# Designing a nanobody against thioredoxin

The chemical problem at this site on thioredoxin is that greasy and charged groups sit side by side. Leucines, valines and aromatic rings are mixed in with carboxylates and lysines across helix, strand and loop, so a binder has to cover nonpolar surface without burying polar groups that have no partner.

Target sequence: MEISKHIYLATTEGCEACRIMERILKQVQRDNVYTFSIQVRDYKLLPEFIRVDLVLTDFPTLIFLENNVIKYNVTGTMSAKKLQEIIKDLHFN

Starting nanobody: QVQLVETGGGLVQAGGSLRLSCAASGNISSIKNMGWFRQAPGKQRELVAAISSSGITNYADSVKGRFTISRDNTKGSVYLQMNSLKPEDTAVYYCAATPGGGRVSLINYWGRGTQVTVSS

Here is the predicted structure of the unmutated complex.
């Protein structure tokens, strides 16, 4: 009932790879039944609790949250297949 | 599995410089990102600077142009050169390291912190 799982896509201005990853992320969610939300944010606008703990170096960065705890993060683009593997491994499906 | 130890903090006059060092021990080959956070009394901890294993850096806006992060992947060390220090930079500075390994939850390793005090 309550959504406890969230995926943040941390972006920065002028980032083409960020646009690619956003499209893939939304496609994966749209094409499948999942129990998570998607939050696309410029990295400076990420929630404070993420910013106080995350060592961010480059973009895009996917940040997987469960109950406001960072469970996983990864930088760069990836295929929809790889993204689905991560979602399955984290039990986000 | 990884321990982080900060050195180089202290008291310095405004306009001065300090260089912080962070030495990692243990399974240092597992570390992907390293960085520095700081926390002033009564404030939330904030990221100051971060560096990836490939050398990509990210800085807080408040320190851009004044602070430089660098890293020695072989030693597992990270450094923060702090120039043109201001009283607002006064804080405890913490070294942090994010392990690689990809499939399961990530927990940063944290150092114990080192005090930096900038007098006016």
């Amino acid at each position: 009932m309550e959504i406890s799982k969230h995926i943040y896509l941390a972006t920065t201005e002028g980032c083409e790879a960020c646009r690619i990853m956003e499209r893939i992320l939304k496609q994966v969610q749209r094409d499948n039944v999942y129990t998570f939300s998607i939050q696309v944010r410029d990295y400076k606008l990420l929630p404070e609790f993420i910013r106080v703990d995350l060592v961010l170096t480059d973009f895009p960065t996917l940040i997987f949250l469960e109950n406001n705890v960072i469970k996983y993060n990864v930088t760069g683009t990836m295929s929809a297949k790889k993204l689905q593997e991560i979602i399955k491994d984290l039990h986000f499906n | 599995q990884v321990q982080l130890v900060e050195t180089g903090g202290g008291l310095v006059q405004a306009g001065g410089s300090l260089r912080l060092s962070c030495a990692a021990s243990g399974n240092i080959s597992s570390i992907k990102n390293m960085g520095w956070f700081r926390q002033a009394p009564g404030k939330q901890r904030e990221l100051v600077a971060a560096i990836s294993s490939s050398g990509i850096t990210n800085y807080a806006d408040s320190v851009k142009g004044r602070f430089t992060i660098s890293r020695d992947n072989t030693k597992g060390s990270v450094y923060l050169q702090m120039n043109s220090l201001k009283p607002e930079d006064t804080a405890v500075y913490y070294c942090a390291a994010t392990p690689g390994g990809g499939r399961v939850s990530l927990i940063n390793y944290w150092g114990r912190g080192t005090q930096v005090t900038v007098s006016s």

Residues are numbered sequentially along each chain, not by an antibody scheme. All structures and binding changes here are computed, and none has been confirmed by measurement. Each mutant is built on and compared with the baseline, meaning the best design so far. The first baseline is the starting nanobody, which has no reliably modelled position on the target.

## The CDR loops

Introducing N33F+G102Y+R103H into the binder lowers its predicted affinity for the target. The mutations put rings into CDR1 and CDR3, which could in principle cover nonpolar surface. Neither version docks convincingly, though, so there are no contacts to explain the drop.

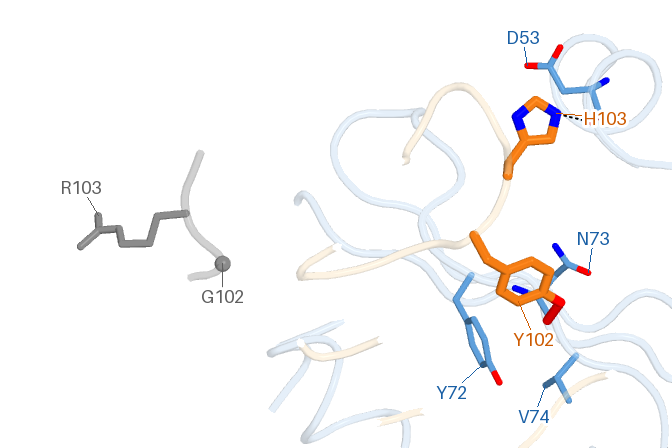
G102Y and R103H near target Asp53, Tyr72, Asn73 and Val74, with the old binder overlaid on the new pose, old side chains in gray, new ones in orange and target residues in blue. Here and below, any dashes link polar atoms that lie close in one sampled model; the description keeps to bonds found in a majority of the models.

According to the prediction, N58L makes the binder worse at holding the target. This trades a polar amide in CDR2 for a hydrocarbon of similar size. The binding mode stays uncertain, so the result says little about what surrounds that position.

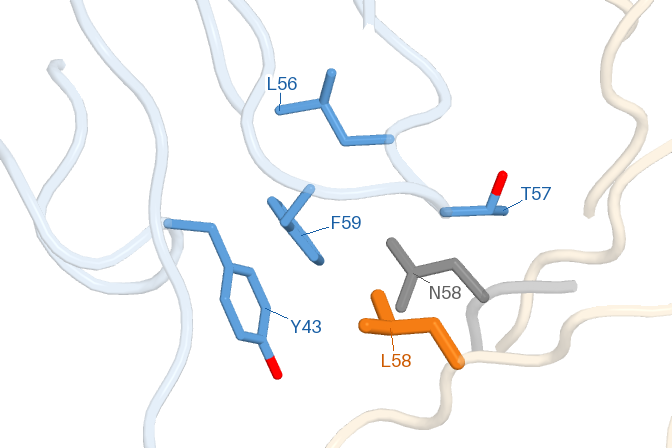
N58L with target Tyr43, Leu56, Thr57 and Phe59.

Once M34V+N58T+R103Y is introduced, the nanobody is expected to be a weaker binder. Each CDR changes, with shorter, beta-branched residues in the first two and a phenol in the third. Again no dependable complex emerges, and the loss can't be assigned to any one mutation.

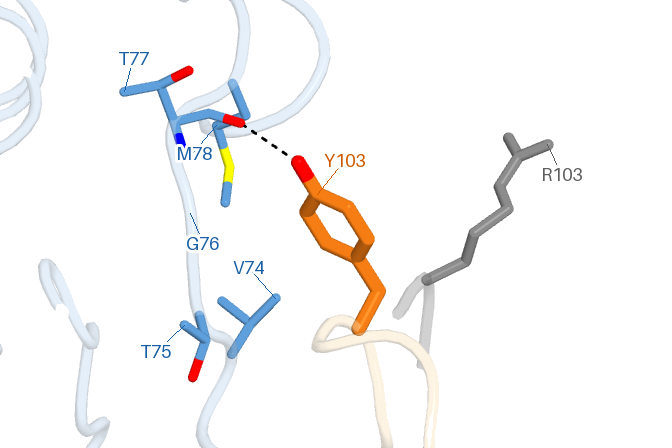
R103Y near target Val74 through Met78, with the old binder overlaid on the new pose.

The computed verdict on R103Y+V104S is a large improvement. CDR3 previously had no trustworthy placement, but now binder Tyr103 lies against target Tyr72, Ile86, Asp89 and Leu90 and hydrogen-bonds to Asp89. Tyrosine suits such a mixed patch, offering a ring to the nonpolar residues and a hydroxyl to the carboxylate. Binder Ser104 only grazes target Lys71 and Tyr72.

The tyrosine was also in the preceding mutant, so its surroundings appear to matter, and the credit here goes to the pair. R103Y+V104S becomes the baseline.

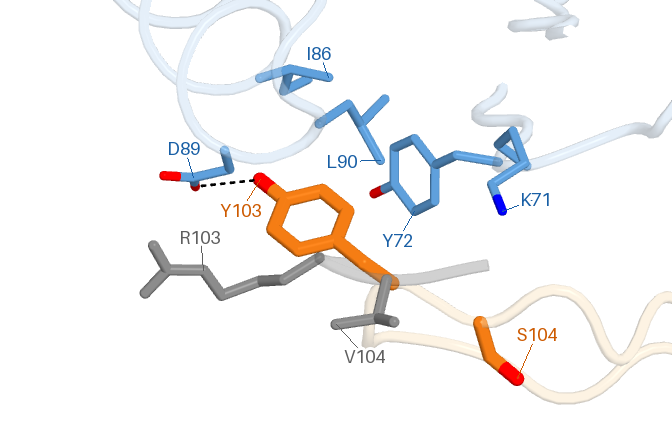
R103Y and V104S with target Lys71, Tyr72, Ile86, Asp89 and Leu90.

## Along the target's Asp53 to Asp58 stretch

Introducing T98V+G102A+N108L sharply lowers predicted affinity. In the baseline, binder Thr98 and Gly102 brush target Val55 and Tyr72 respectively, while binder Asn108 hydrogen-bonds to the backbone of target Asp53. The mutant no longer has a well-defined placement. Leucine's side chain can't make that bond, and alanine may restrict a bend that glycine allowed in CDR3, but these effects can't be separated.

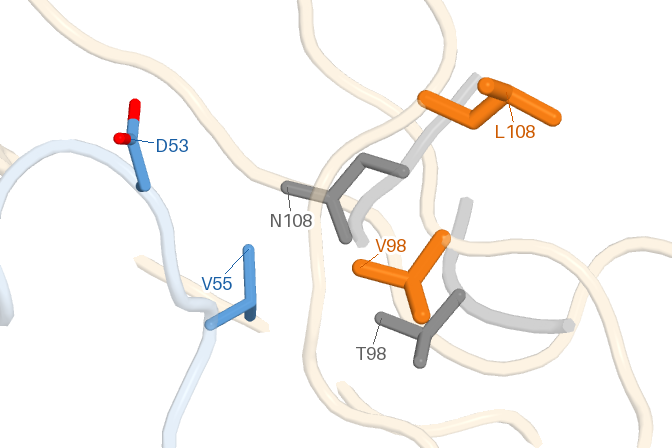
N108L and T98V with target Asp53 and Val55.

According to the prediction, I51Y+I56Y+T98V makes the binder much worse at holding the target. Binder Ile56 had rested on target Asp58, with binder Ile51 and Thr98 lightly touching target Thr57 and Val55. None of this can be reliably placed in the mutant. The tyrosines may be too bulky for CDR2, although T98V, shared with the previous mutant, is also a suspect.

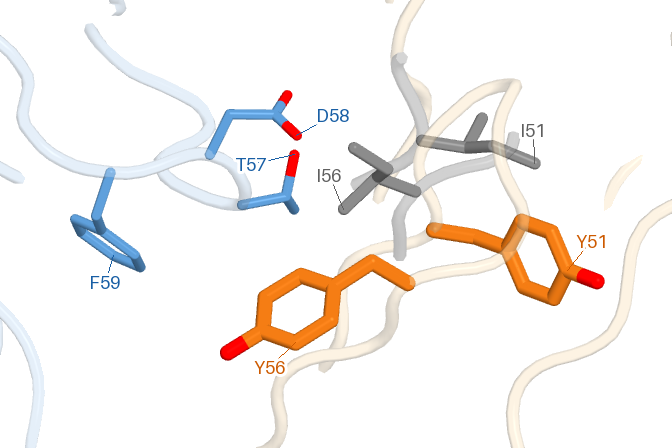
I56Y and I51Y with target Thr57, Asp58 and Phe59.

Once G35D+S52G is introduced, the model gives a far weaker binder with no settled docking. Binder Gly35 sat at the edge of target Val55, where a carboxylate would add both bulk and a charge that is costly to bury. Binder Ser52 leaned on target Thr57, and glycine leaves no side chain to do that. Either change could account for the loss.

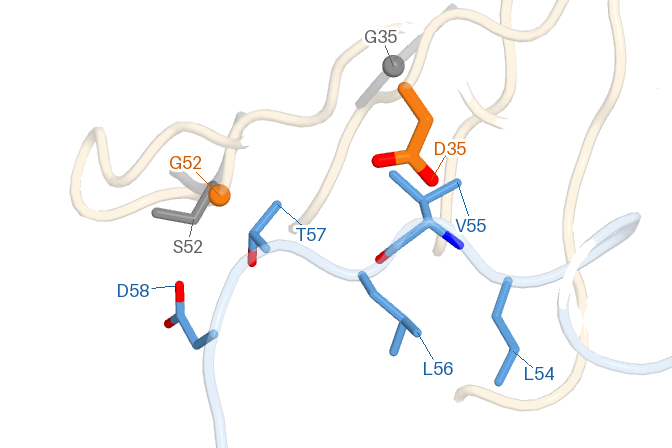
S52G and G35D near target Leu54 through Asp58, with the mutant overlaid on the baseline pose.

For S52R+I56V+Y103F, the prediction is a major setback, and the complex becomes uncertain. Arginine is much longer than the binder serine that met target Thr57, and valine trims the binder isoleucine that met target Asp58. Phenylalanine keeps the ring at binder position 103 but lacks the hydroxyl for target Asp89. Several contacts are disturbed together, so the cause is unresolved.

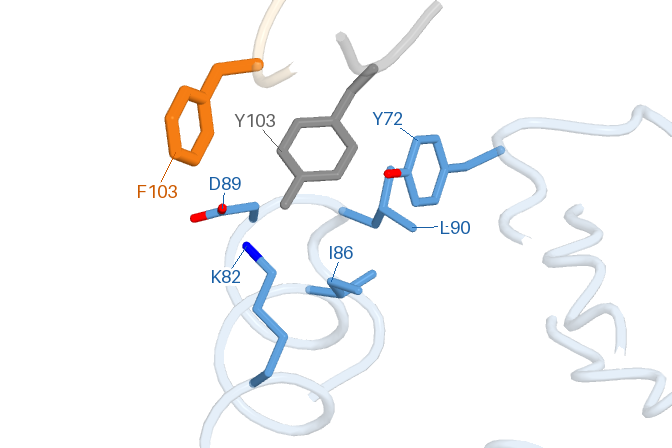
Y103F near target Tyr72, Lys82, Ile86, Asp89 and Leu90, with the mutant overlaid on the baseline pose.

## CDR3 and the target's Ile70 to Tyr72 strand

Introducing S104W+S105M+N108R greatly reduces the binder's modelled affinity. The two binder serines had skimmed the target strand from Ile70 to Tyr72, and their larger replacements find no convincing fit. Light contact evidently need not mean spare room. Arginine also displaces binder Asn108, and the prospect of a charge pair with target Asp53 doesn't rescue the combination.

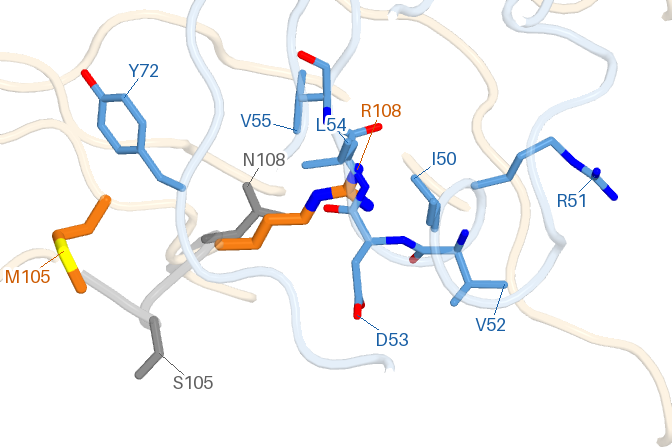
N108R and S105M near target Ile50 through Val55 and Tyr72, with the mutant overlaid on the baseline pose.

According to the prediction, N58Y+Y103V+I107W leaves the binder much less able to hold the target. Binder Asn58 had hydrogen-bonded to the backbone of target Leu56, and binder Ile107 had packed against target Ile70. Both become large aromatics, while position 103 loses the ring and hydroxyl it presented to target Tyr72 and Asp89. No clear binding mode remains, plausibly because of crowding in some places and a gap in another.

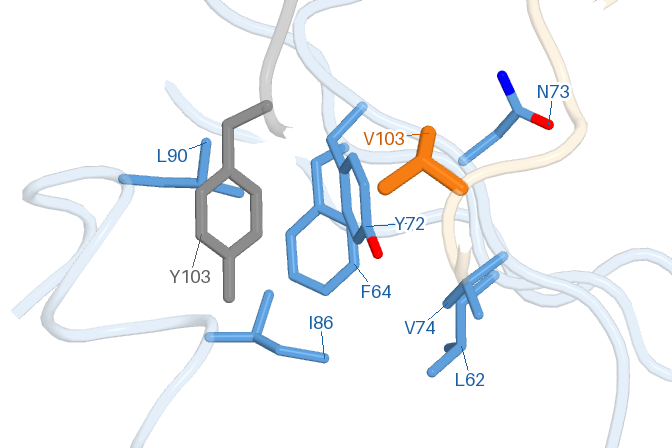
Y103V near target Leu62, Phe64, Tyr72, Asn73, Val74, Ile86 and Leu90, with the mutant overlaid on the baseline pose.

Once Y59F+Y103F is introduced, predicted binding is far weaker and the docking is unreliable. All that has been removed is two hydroxyl groups. Binder Tyr59 had only a glancing contact with target Tyr43, whereas binder Tyr103 hydrogen-bonded to target Asp89. That makes Y103F the likelier cause, though it is never tested alone.

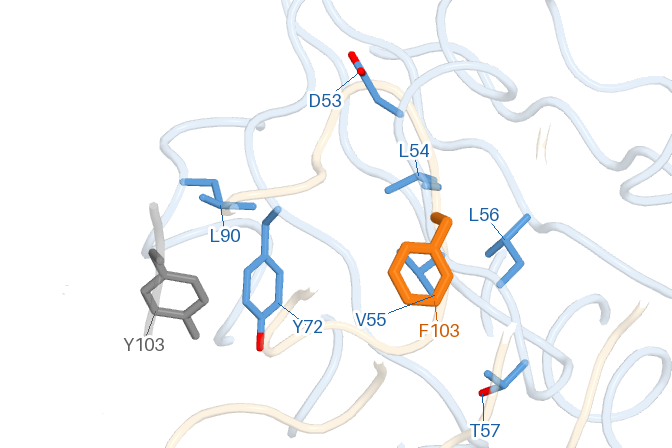
Y103F with target Asp53 through Thr57, Tyr72 and Leu90, with the mutant overlaid on the baseline pose.

## Binder positions 53, 58 and 104

In the calculation, S53R comes out as a neutral change. Neither serine nor arginine at this CDR2 position keeps up a contact with the target, so the added charge probably stays in solvent. The baseline is unchanged.

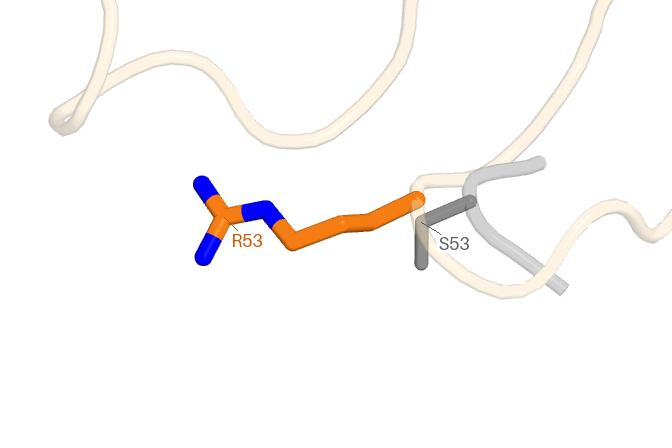
S53R, with no target residue close enough to be drawn.

Introducing S104G raises the binder's predicted affinity. Where binder Ser104 merely brushed target Lys71 and Tyr72, Gly104 makes a backbone-to-backbone hydrogen bond with Lys71. Losing the side chain presumably lets CDR3 turn or approach closely enough to pair with the strand. Binder Tyr103 gives up its packing on target Ile86, but the balance is favorable and S104G joins the baseline.

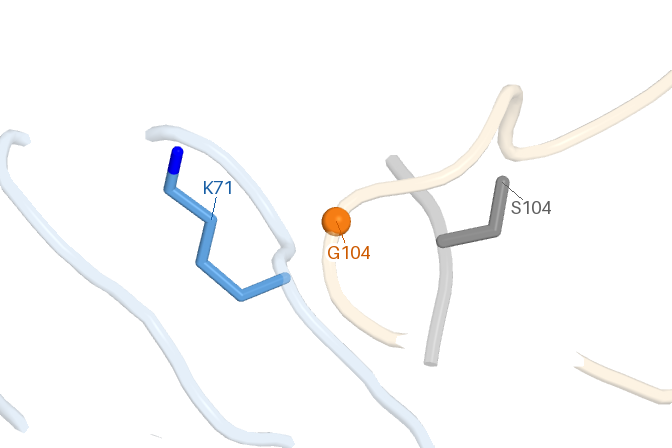
S104G with target Lys71.

According to the prediction, S53R+N58L+G104S makes the binder better at holding the target. Binder Asn58 had touched target Thr57 and hydrogen-bonded to the backbone of Leu56. Binder Leu58 drops that bond and nestles among target Tyr43, Leu56, Thr57 and Phe59, a largely nonpolar cluster. Binder Arg53 still has no lasting contact, and the restored Ser104 trades the backbone bond for light contact with target Ile70 and Lys71.

Since S53R alone was neutral and G104S undoes a gain, leucine is the probable source of the improvement. N58L was unfavorable in the starting nanobody, which suggests it pays off only once CDR3 helps to position the binder. All three mutations are carried into the baseline.

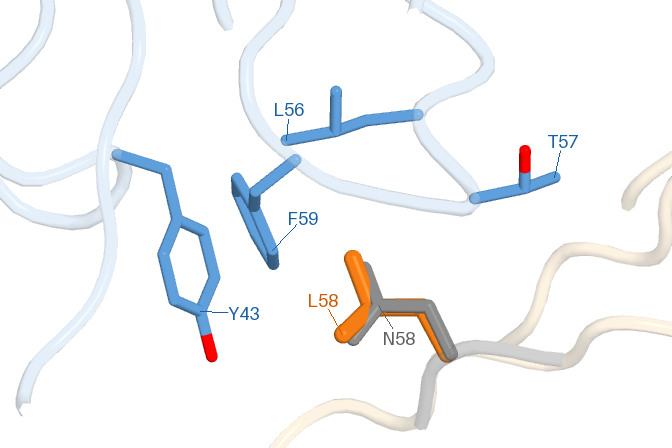
N58L with target Tyr43, Leu56, Thr57 and Phe59.

Once L58W is introduced, the nanobody is modelled as a much weaker binder. The leucine's packing on target Tyr43, Leu56, Thr57 and Phe59 gives way to a complex that can't be placed with confidence. As this is a single mutation, the tryptophan is responsible, most likely because its rigid indole is too large for the space.

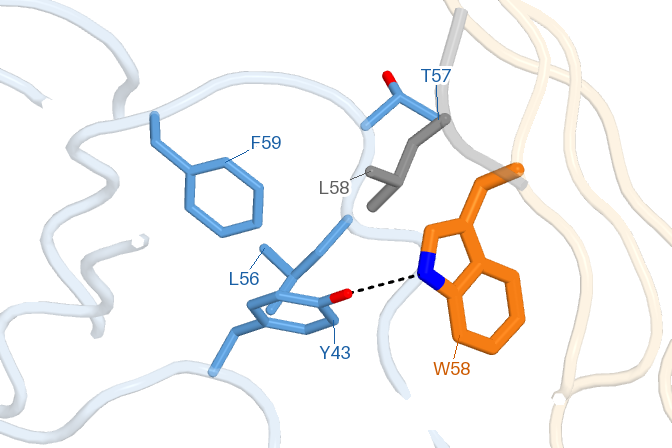
L58W with target Tyr43, Leu56, Thr57 and Phe59.

The computed result for L58N+S104V is a large setback. Binder Asn58 regains its bond to the backbone of target Leu56 and still meets Thr57, but the packing on Tyr43 and Phe59 is gone. Binder Val104 only grazes target Lys71. The lost nonpolar packing probably contributes, and beta-branched valine may suit the CDR3 backbone less well than serine or glycine does.

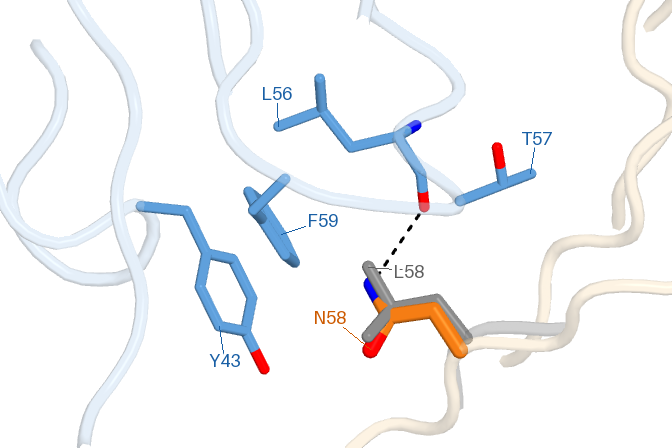
L58N with target Tyr43, Leu56, Thr57 and Phe59.

## The whole interface

The best design overall is the starting nanobody with S53R+N58L+R103Y+V104S. It has a confidently modelled interface and is predicted to bind far better than the start.

Final sequence: QVQLVETGGGLVQAGGSLRLSCAASGNISSIKNMGWFRQAPGKQRELVAAISRSGITLYADSVKGRFTISRDNTKGSVYLQMNSLKPEDTAVYYCAATPGGGYSSLINYWGRGTQVTVSS

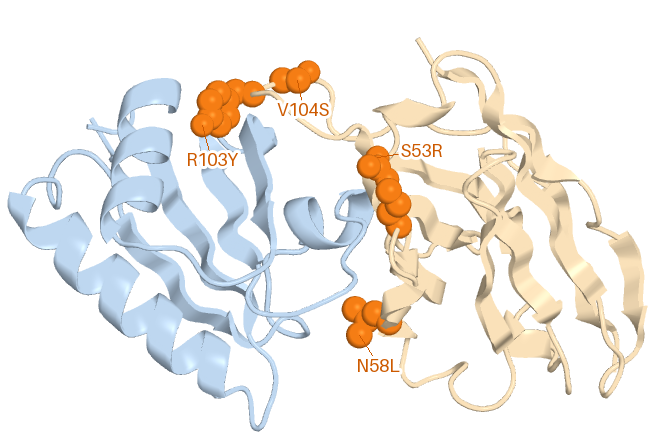
The final complex, with the target in pale blue, the binder in pale orange and side chains that differ from the start as orange spheres.

Unchanged residues supply much of the contact. Binder Asn33, Phe37 and Ala50 gather around target Val55, with Asn33 also hydrogen-bonding to its backbone. In the framework, binder Arg45 forms a salt bridge with target Asp53 and hydrogen-bonds to the backbone of Val52. Binder Asp61 pairs with target Lys44, and binder Gln44 rests on target Glu48.

For this target, the predictions favor a tyrosine at binder position 103, with its ring against target Tyr72 and Leu90 and its hydroxyl available to Asp89. Next to it, position 104 does best with something small, either serine or a glycine that allows backbone pairing with target Lys71. With that CDR3 in place, position 58 prefers a medium-sized aliphatic side chain, leucine, for the cluster around target Tyr43 and Phe59. Position 53 accepts serine or arginine about equally.

The predictions also favor keeping binder Ser52, Ile56, Ile107 and Asn108, although these were changed only in combinations, and the untested framework salt bridges look worth preserving. The clearest thing to avoid is tryptophan at binder position 58. On less direct evidence, avoid removing the hydroxyl of binder Tyr103, adding bulk beside the target's Lys71 strand, or placing a charge against target Val55.